The binder covers a patch of strands and loops on a Rieske domain-containing protein from Chloroflexota. This surface of the target mixes aromatic and polar side chains with an arginine and a short acidic stretch. The binder is a helical minibinder of 76 residues.

Target sequence: MPLLNRRRAADASQFAFVARSEEVIAGVMTTVKIGGRKIILTRDAGQLYAVDGLCPHAAADLTQGSLRHWQLCCHEHNYCFDIRSGRIVWPEDEVYRLRRYEVVEQEGEILVKLSPPL

Starting binder: QEIEYTPEKRRAVNELLDKVAPYVSEGQREFIERAKARGSAKTAIAILNWAYGQLEKNRGTPAYPYLQEIIRILEQ

Predicted starting complex, target first:
């Protein structure tokens, strides 16, 4: 399949190319920038996830935090989120939500649906 | 991922957190205060994960052995 056909399919489905599959390693945060957005890509338990790269609490760079399996913690105040749902894990009485993006993997390419957000 | 966070463990961990506090950033001191105010199992997990992250930042400082002890208590 020509590369142009993949880009047209992504546009038609509102998905944009963000990374090659081999660039995203399980347990490692890979940052991509597209459409003025910073997005973190990673894998956990065989699943690919795409989340906002900025903490919803104070806009800190989440790549400076920690990722343990599905739990992503911000380095500034250690607010922690479940990347699978975007829900806050700790502090458990807070209501901040980590934005997630729909993501697909096709023929060695990773594509993210930038709008509407999850 | 369950941690038994007994009053004894919490008391010991909170004392150690106070000893770590001078060596971390203002935001991390705010985390320490929020963590000390809570006694839930989820808070123990948060402290444990945080302590692992702080070990690297504190190699060679007086906080390092306190961080190791926090981890030991929470993992027993």
């Amino acid at each position: 399949m020509p590369l142009l056909n993949r880009r047209r399919a992504a546009d038609a489905s509102q998905f944009a190319f963000v990374a090659r599959s081999e660039e995203v390693i399980a347990g490692v945060m890979t940052t991509v920038k597209i459409g003025g957005r910073k997005i973190i890509l990673t894998r956990d338990a065989g699943q690919l996830y795409a989340v906002d790269g900025l903490c919803p609490h104070a806009a800190a760079d989440l790549t400076q935090g920690s990722l343990r399996h599905w739990q992503l913690c911000c380095h500034e105040h250690n607010y922690c989120f479940d990347i699978r749902s975007g829900r806050i894990v700790w502090p458990e009485d807070e209501v901040y939500r980590l934005r997630r993006y729909e993501v697909v993997e096709q023929e060695g390419e990773i594509l993210v649906k930038l709008s509407p957000p999850l | 991922q369950e941690i038994e966070y007994t009053p004894e463990k919490r008391r010991a961990v909170n004392e150690l957190l106070d000893k770590v506090a001078p060596y971390v950033s203002e935001g991390q001191r705010e985390f320490i205060e929020r963590a000390k105010a809570r006694g839930s199992a989820k808070t123990a997990i948060a402290i444990l994960n945080w302590a692992y992250g702080q070990l690297e930042k504190n190699r060679g400082t007086p906080a390092y052995p306190y961080l190791q002890e926090i981890i030991r208590i929470l993992e027993q």

All the structures and binding outcomes here are computed, and none is measured. Each mutant carries substitutions in the binder and is compared with the baseline, the best design so far.

Would you expect Lys42Val to destabilise the binder–target complex?

Prediction: No, stability likely stays about the same, and the baseline keeps Lys42. This lysine in helix 3 rests against the target's Glu92, whereas valine meets the target's Val89 and Trp90. Binder Arg38 also gains a salt bridge to Glu92, so one set of contacts seems to be exchanged for another of similar value.

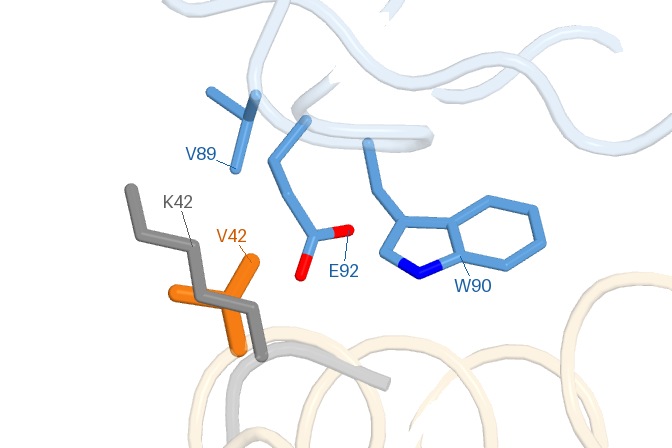
Lys42Val is shown near target Val89, Trp90 and Glu92, with the old side chain gray, the new one orange and target residues blue. The close-ups each come from a single predicted structure, whose polar contacts are dashed; the text counts only contacts that most of the models share.

Can you tell whether Trp50Lys affects how the binder binds the target?

Prediction: It seems to: modelled binding weakens, so Trp50 stays. From helix 3, the tryptophan lies against target Asn78, but the lysine mutant cannot be placed reliably on the target. A charged side chain may be a poor replacement for a broad, mostly nonpolar ring here.

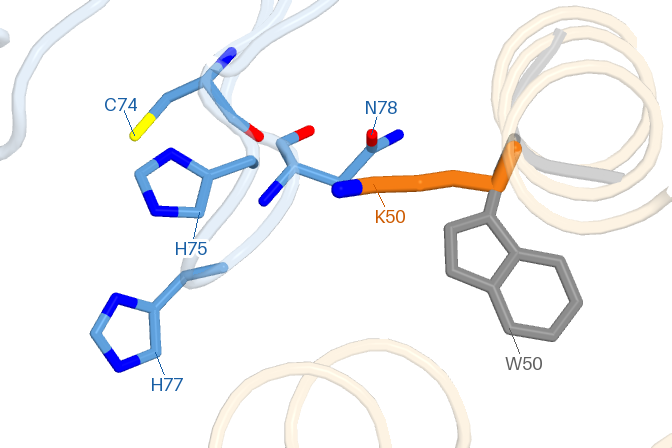
Trp50Lys is overlaid on the earlier design's pose, beside target Cys74, His75, His77 and Asn78.

Does the Arg38Val mutant bind the target more tightly than the baseline does?

Prediction: No, it is expected to bind about as tightly, and is not adopted. Arg38, in a binder loop, leans on target Trp90 and forms a salt bridge with target Asp93. Valine only grazes target Glu92. However, binder Arg34 now pairs with Asp93 and touches target Pro91, which may make up for the loss.

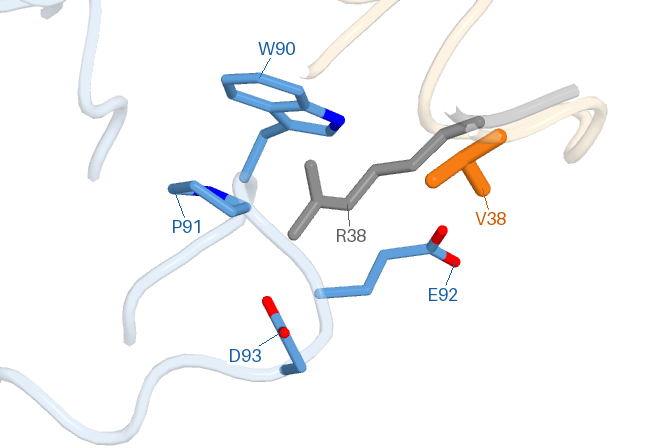
Arg38Val appears with target Trp90, Pro91, Glu92 and Asp93.

What impact does Ala35Leu have on binding strength?

Prediction: Computed binding strength decreases, and Ala35 remains. This alanine in helix 2 sits against target Trp90, and with leucine the binder has no dependable placement. A spot that suits a methyl group probably lacks room for a larger side chain, even a hydrophobic one.

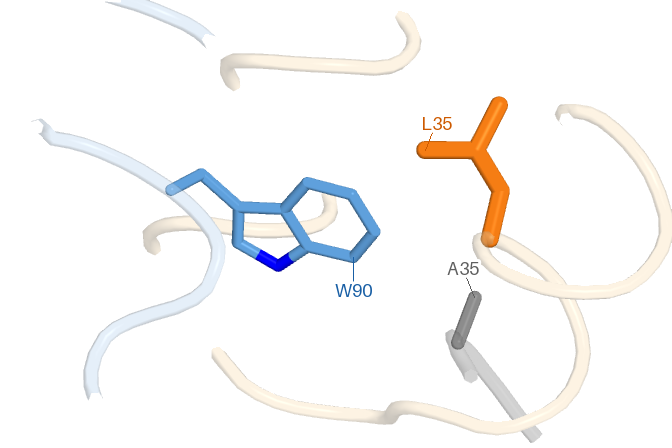
Ala35Leu is shown next to target Trp90.

Weaker or stronger: the binder with Lys42His and Ala46Phe?

Prediction: Neither, as modelled, so the baseline stands. Both positions lie in helix 3. His42 keeps the lysine's contact with target Glu92 and adds a hydrogen bond to the backbone of target Val89. Ala46 touches target Trp90, while phenylalanine also reaches target Gln71, Cys80 and Val89. Binder Ser40 loses its hydrogen bond to Glu92, which may offset the extra packing.

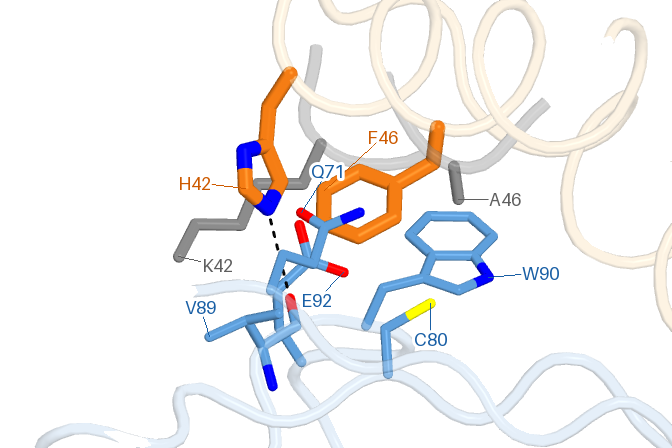
Lys42His and Ala46Phe appear among target Gln71, Cys80, Val89, Trp90 and Glu92.

Does the Asp18Ala mutant lose affinity for the target?

Prediction: No, predicted affinity is preserved, and with no gain the baseline keeps Asp18. Neither aspartate nor alanine at this helix 1 position makes a lasting contact with the target, which probably explains why removing the charge matters little.

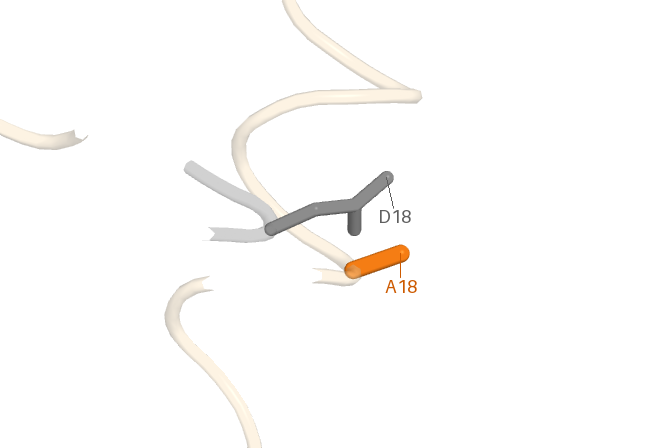
Asp18Ala is shown with no target residue close enough to draw.

Would you expect Ala37Lys together with Trp50Phe to destabilise the complex?

Prediction: No, stability is likely much the same, and neither is carried forward. Position 37, in helix 2, has no steady target contact before or after. Phe50 only brushes target Asn78, where tryptophan packs, but keeps the position nonpolar. Elsewhere, binder Arg34 gains contact with target Pro91 and binder Arg38 pairs with target Glu92, perhaps compensating for the smaller ring.

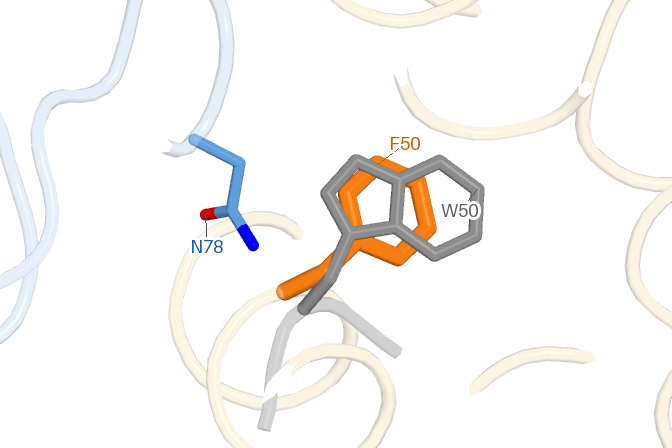
Trp50Phe is shown beside target Asn78.

Does Ala35Gln affect how the binder binds the target?

Prediction: It seems to: computed binding weakens greatly, and the mutant is dropped. Alanine fits against target Trp90, whereas glutamine leaves the binding arrangement uncertain. As with leucine, crowding is a plausible cause, possibly made worse by burying a polar amide.

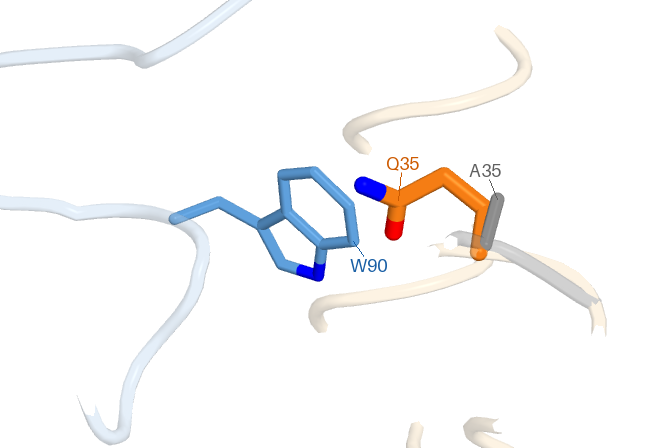
Ala35Gln is overlaid on the earlier design's pose, next to target Trp90.

Does the mutant with Arg34Val and Thr43His bind more tightly than the baseline does?

Prediction: No, it is expected to bind far less tightly, and neither substitution is kept. Arg34, in helix 2, lightly touches target Tyr79, Trp90 and Glu94. Thr43, in helix 3, both packs against Trp90 and hydrogen-bonds to it. The mutant yields no trustworthy complex. A histidine ring may not fit where threonine does, but its effect cannot be separated from the loss of arginine.

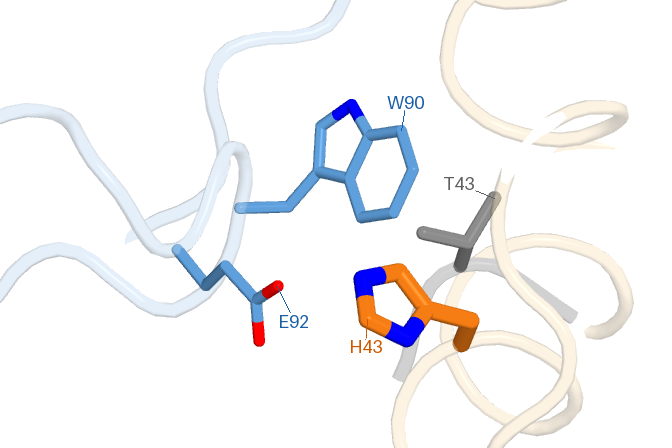
Thr43His appears with target Trp90 and Glu92.

What impact do Ala35Asp and Arg38Lys together have on binding strength?

Prediction: Modelled binding strength decreases, so the baseline is unchanged. Both original residues touch target Trp90, and Arg38 also pairs with target Asp93. The mutant's contacts are too uncertain to describe. Since position 38 tolerates valine while position 35 fares poorly with larger residues, aspartate is the likelier cause, although it is not tested alone.

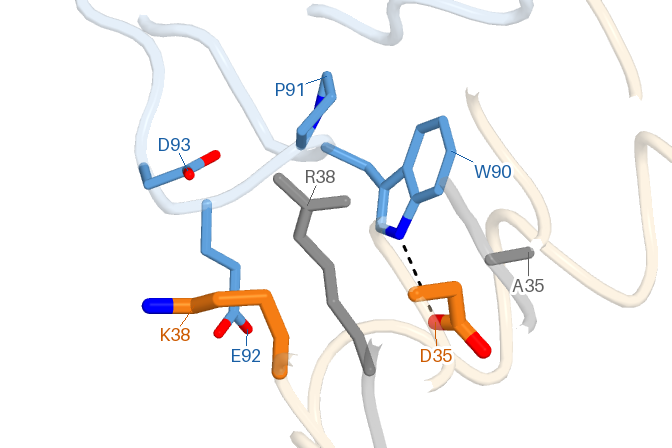
Ala35Asp and Arg38Lys are shown with target Trp90, Pro91, Glu92 and Asp93.

Weaker or stronger: the binder with Ser25Thr and Ile45Ser?

Prediction: Stronger, as modelled, and this mutant becomes the baseline. Position 25 lies in a loop and gains a methyl group, while position 45, in helix 3, becomes small and polar. Neither holds a steady target contact before or after in this comparison, so the contacts do not explain the gain, and neither substitution can take sole credit.

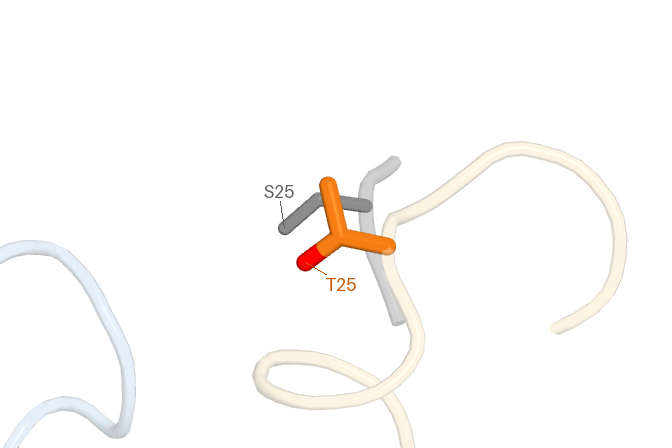
Ser25Thr is shown with no target residue near enough to draw.

Does the mutant with Arg34Glu and Ala35Tyr lose affinity for the target?

Prediction: Yes, much of the predicted affinity is lost, and both substitutions are discarded. In this baseline, Arg34 lies against target Tyr79 and hydrogen-bonds to it, while Ala35 meets target Trp90. The mutant has no reliable binding position. Reversing a charge near the target's acidic loop could hurt, as could forcing a large ring into alanine's place.

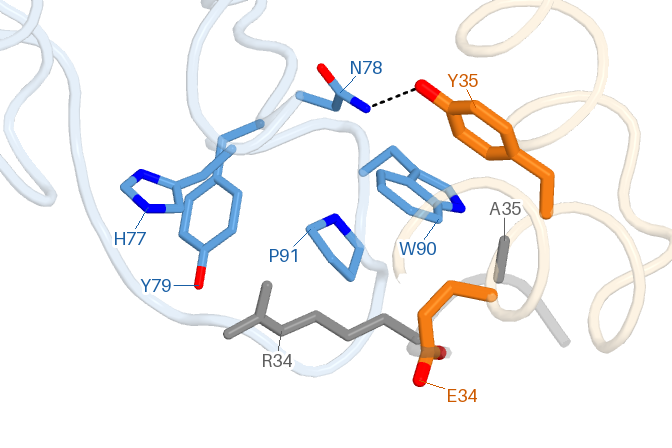
Arg34Glu and Ala35Tyr appear with target His77, Asn78, Tyr79, Trp90 and Pro91.

Would you expect Trp50Met to destabilise the complex?

Prediction: No, the complex is likely stabilised, and Met50 joins the baseline. Like tryptophan, methionine rests on target Asn78. Binder Arg34 shifts its packing from target Tyr79 to Trp90 and Pro91, and binder Lys42 reaches target Val89. Meanwhile, binder Ala35 loses contact with Trp90, and binder Gln28 loses a hydrogen bond to the backbone of target Glu76. A flexible nonpolar side chain may let the interface settle more comfortably.

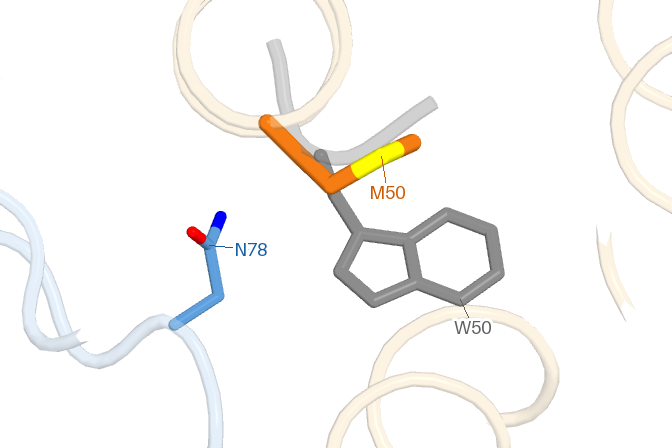
Trp50Met is shown beside target Asn78.

Can you tell whether Met50Gln affects binding?

Prediction: It seems to: modelled binding weakens sharply, so Met50 stays. Glutamine still touches target Asn78, but binder Ser45 loses a backbone hydrogen bond that it makes to target Gln71 in this baseline. New salt bridges from binder Arg34 to target Asp93 and Glu94 do not rescue the mutant. Glutamine and methionine are similar in size, so polarity is the likely problem, consistent with the lysine result here.

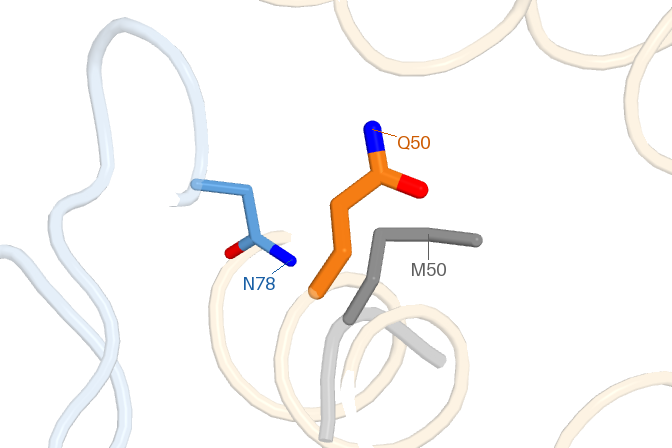
Met50Gln is shown beside target Asn78.

Does the mutant with Ala37Lys alone bind more tightly than the baseline does?

Prediction: No, it is expected to bind about as tightly, and Ala37 is retained. Neither side chain engages the target steadily from this part of helix 2, so the added length and charge seem to matter little.

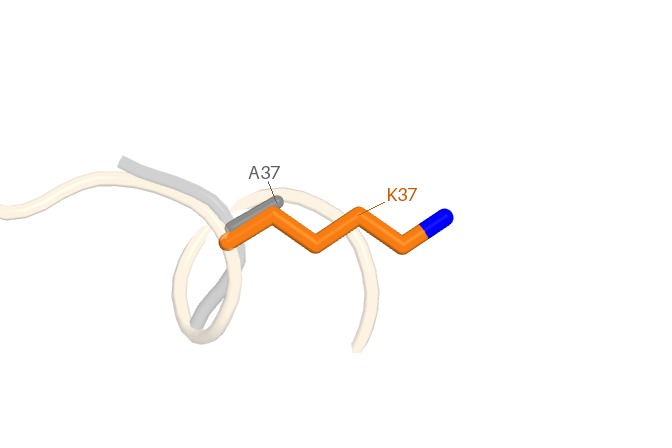
Ala37Lys is shown with no target residue close enough to draw.

What impact do Thr25Leu and Ser45Leu together have on binding strength?

Prediction: Computed binding strength falls steeply, and the baseline stands. Thr25 skims target Glu76, while Leu25 has no steady contact. Ser45 hydrogen-bonds to target Gln71 through both backbone and side chain, whereas Leu45 merely packs there. Binder Asn49 also loses hydrogen bonds to the backbone of target Ser66 and Gln71, though it gains one to target Arg68. Disrupting this polar network may explain the drop, but neither substitution is tested alone.

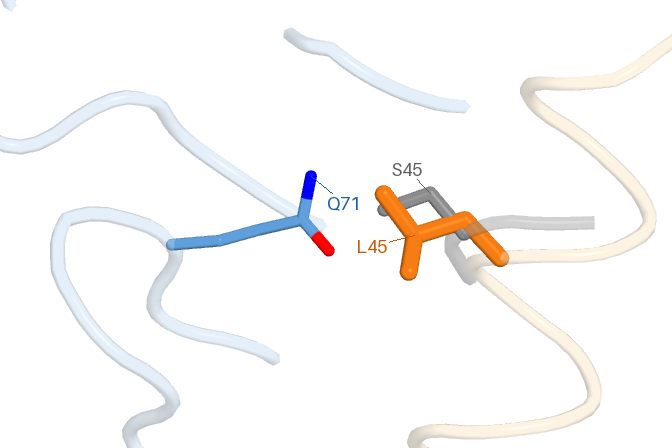
Ser45Leu appears next to target Gln71.

Weaker or stronger: the binder with Ile71Lys?

Prediction: Much stronger, as modelled, and Lys71 enters the baseline. Neither residue at this helix 4 position contacts the target steadily, so the effect appears indirect. Binder Ser45 and Asn49 gain hydrogen bonds to target Arg68, which loses its packing with Asn49 and its salt bridge with binder Glu75. Binder Met50 also loses contact with target Asn78. Perhaps the lysine competes for Glu75, a helical turn away, freeing Arg68 to bond with helix 3.

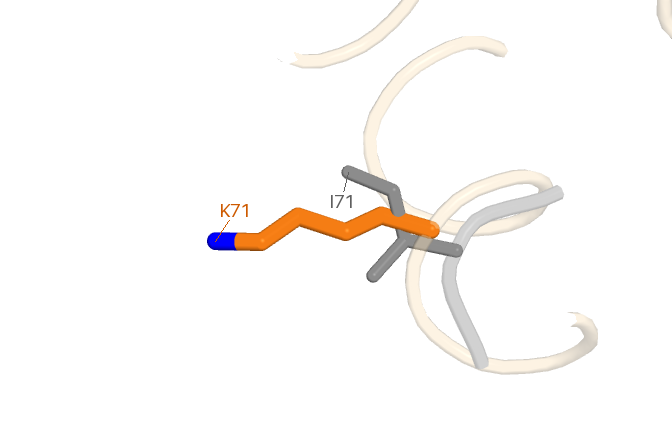
Ile71Lys is shown with no target residue near enough to draw.

Does the mutant with Arg34Leu and Ala46Gly lose affinity for the target?

Prediction: Yes, predicted affinity drops greatly, and neither is kept. Arg34 hydrogen-bonds to target Tyr79 and lies across target Trp90 and Pro91. Ala46 touches Trp90, and its backbone hydrogen-bonds to target Asn78. The mutant cannot be positioned with any certainty. Leucine lacks arginine's hydrogen-bonding group, while glycine removes a methyl group and tends to loosen helices, so either could contribute.

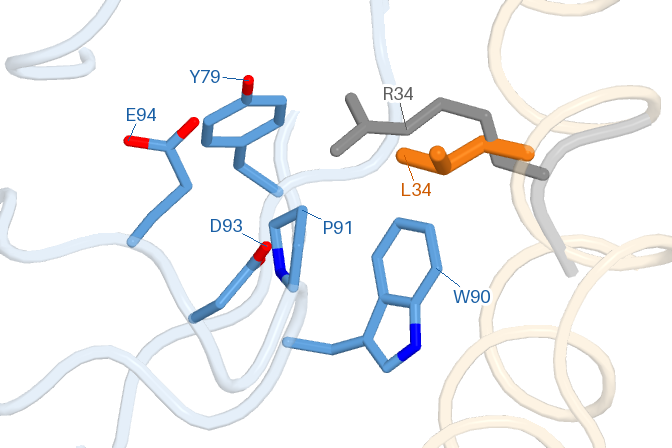
Arg34Leu appears with target Tyr79, Trp90, Pro91, Asp93 and Glu94.

The best design overall carries Ser25Thr, Ile45Ser, Trp50Met and Ile71Lys. It is predicted to bind far better than the starting binder, and its interface is modelled with confidence.

Final binder: QEIEYTPEKRRAVNELLDKVAPYVTEGQREFIERAKARGSAKTASAILNMAYGQLEKNRGTPAYPYLQEIKRILEQ

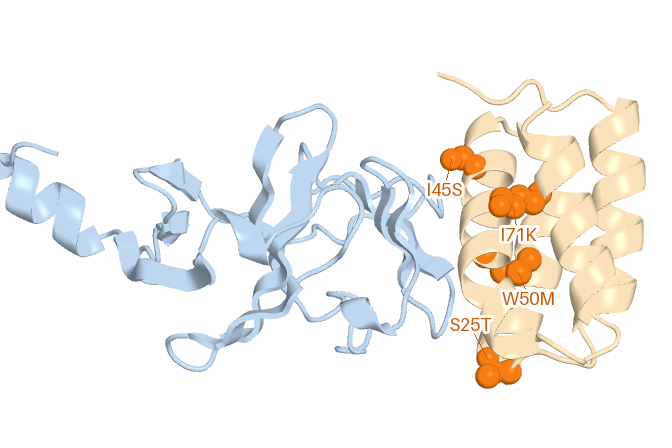
The whole final complex is shown with the target pale blue, the binder pale orange and the side chains that differ from the start as orange spheres.

The predictions favor a binder that closely surrounds target Trp90, using aromatic Phe31, the long side chains of Arg34 and Arg38, small Ala46 and a hydrogen bond from Thr43. Binder Arg38 and Ser40 supply charged and polar partners for the target's acidic loop, although position 38 tolerates valine. Binder Gln28 and Glu30 hydrogen-bond to the target loop from His75 to His77.

They also favor a polar network from binder Ser45 and Asn49 to the target strands carrying Ser66, Arg68 and Gln71, with binder Leu48 and Tyr52 packed against Arg68. Binder position 50 does best with methionine among the residues tried, and binder position 71 with lysine, even though neither steadily touches the target in the final complex.

On the binder, the predictions argue against side chains larger than alanine at 35 and strongly polar or charged ones at 50. Less certainly, because the evidence comes from paired substitutions, they discourage replacing Arg34, adding bulk at 43 or 45, and placing glycine at 46.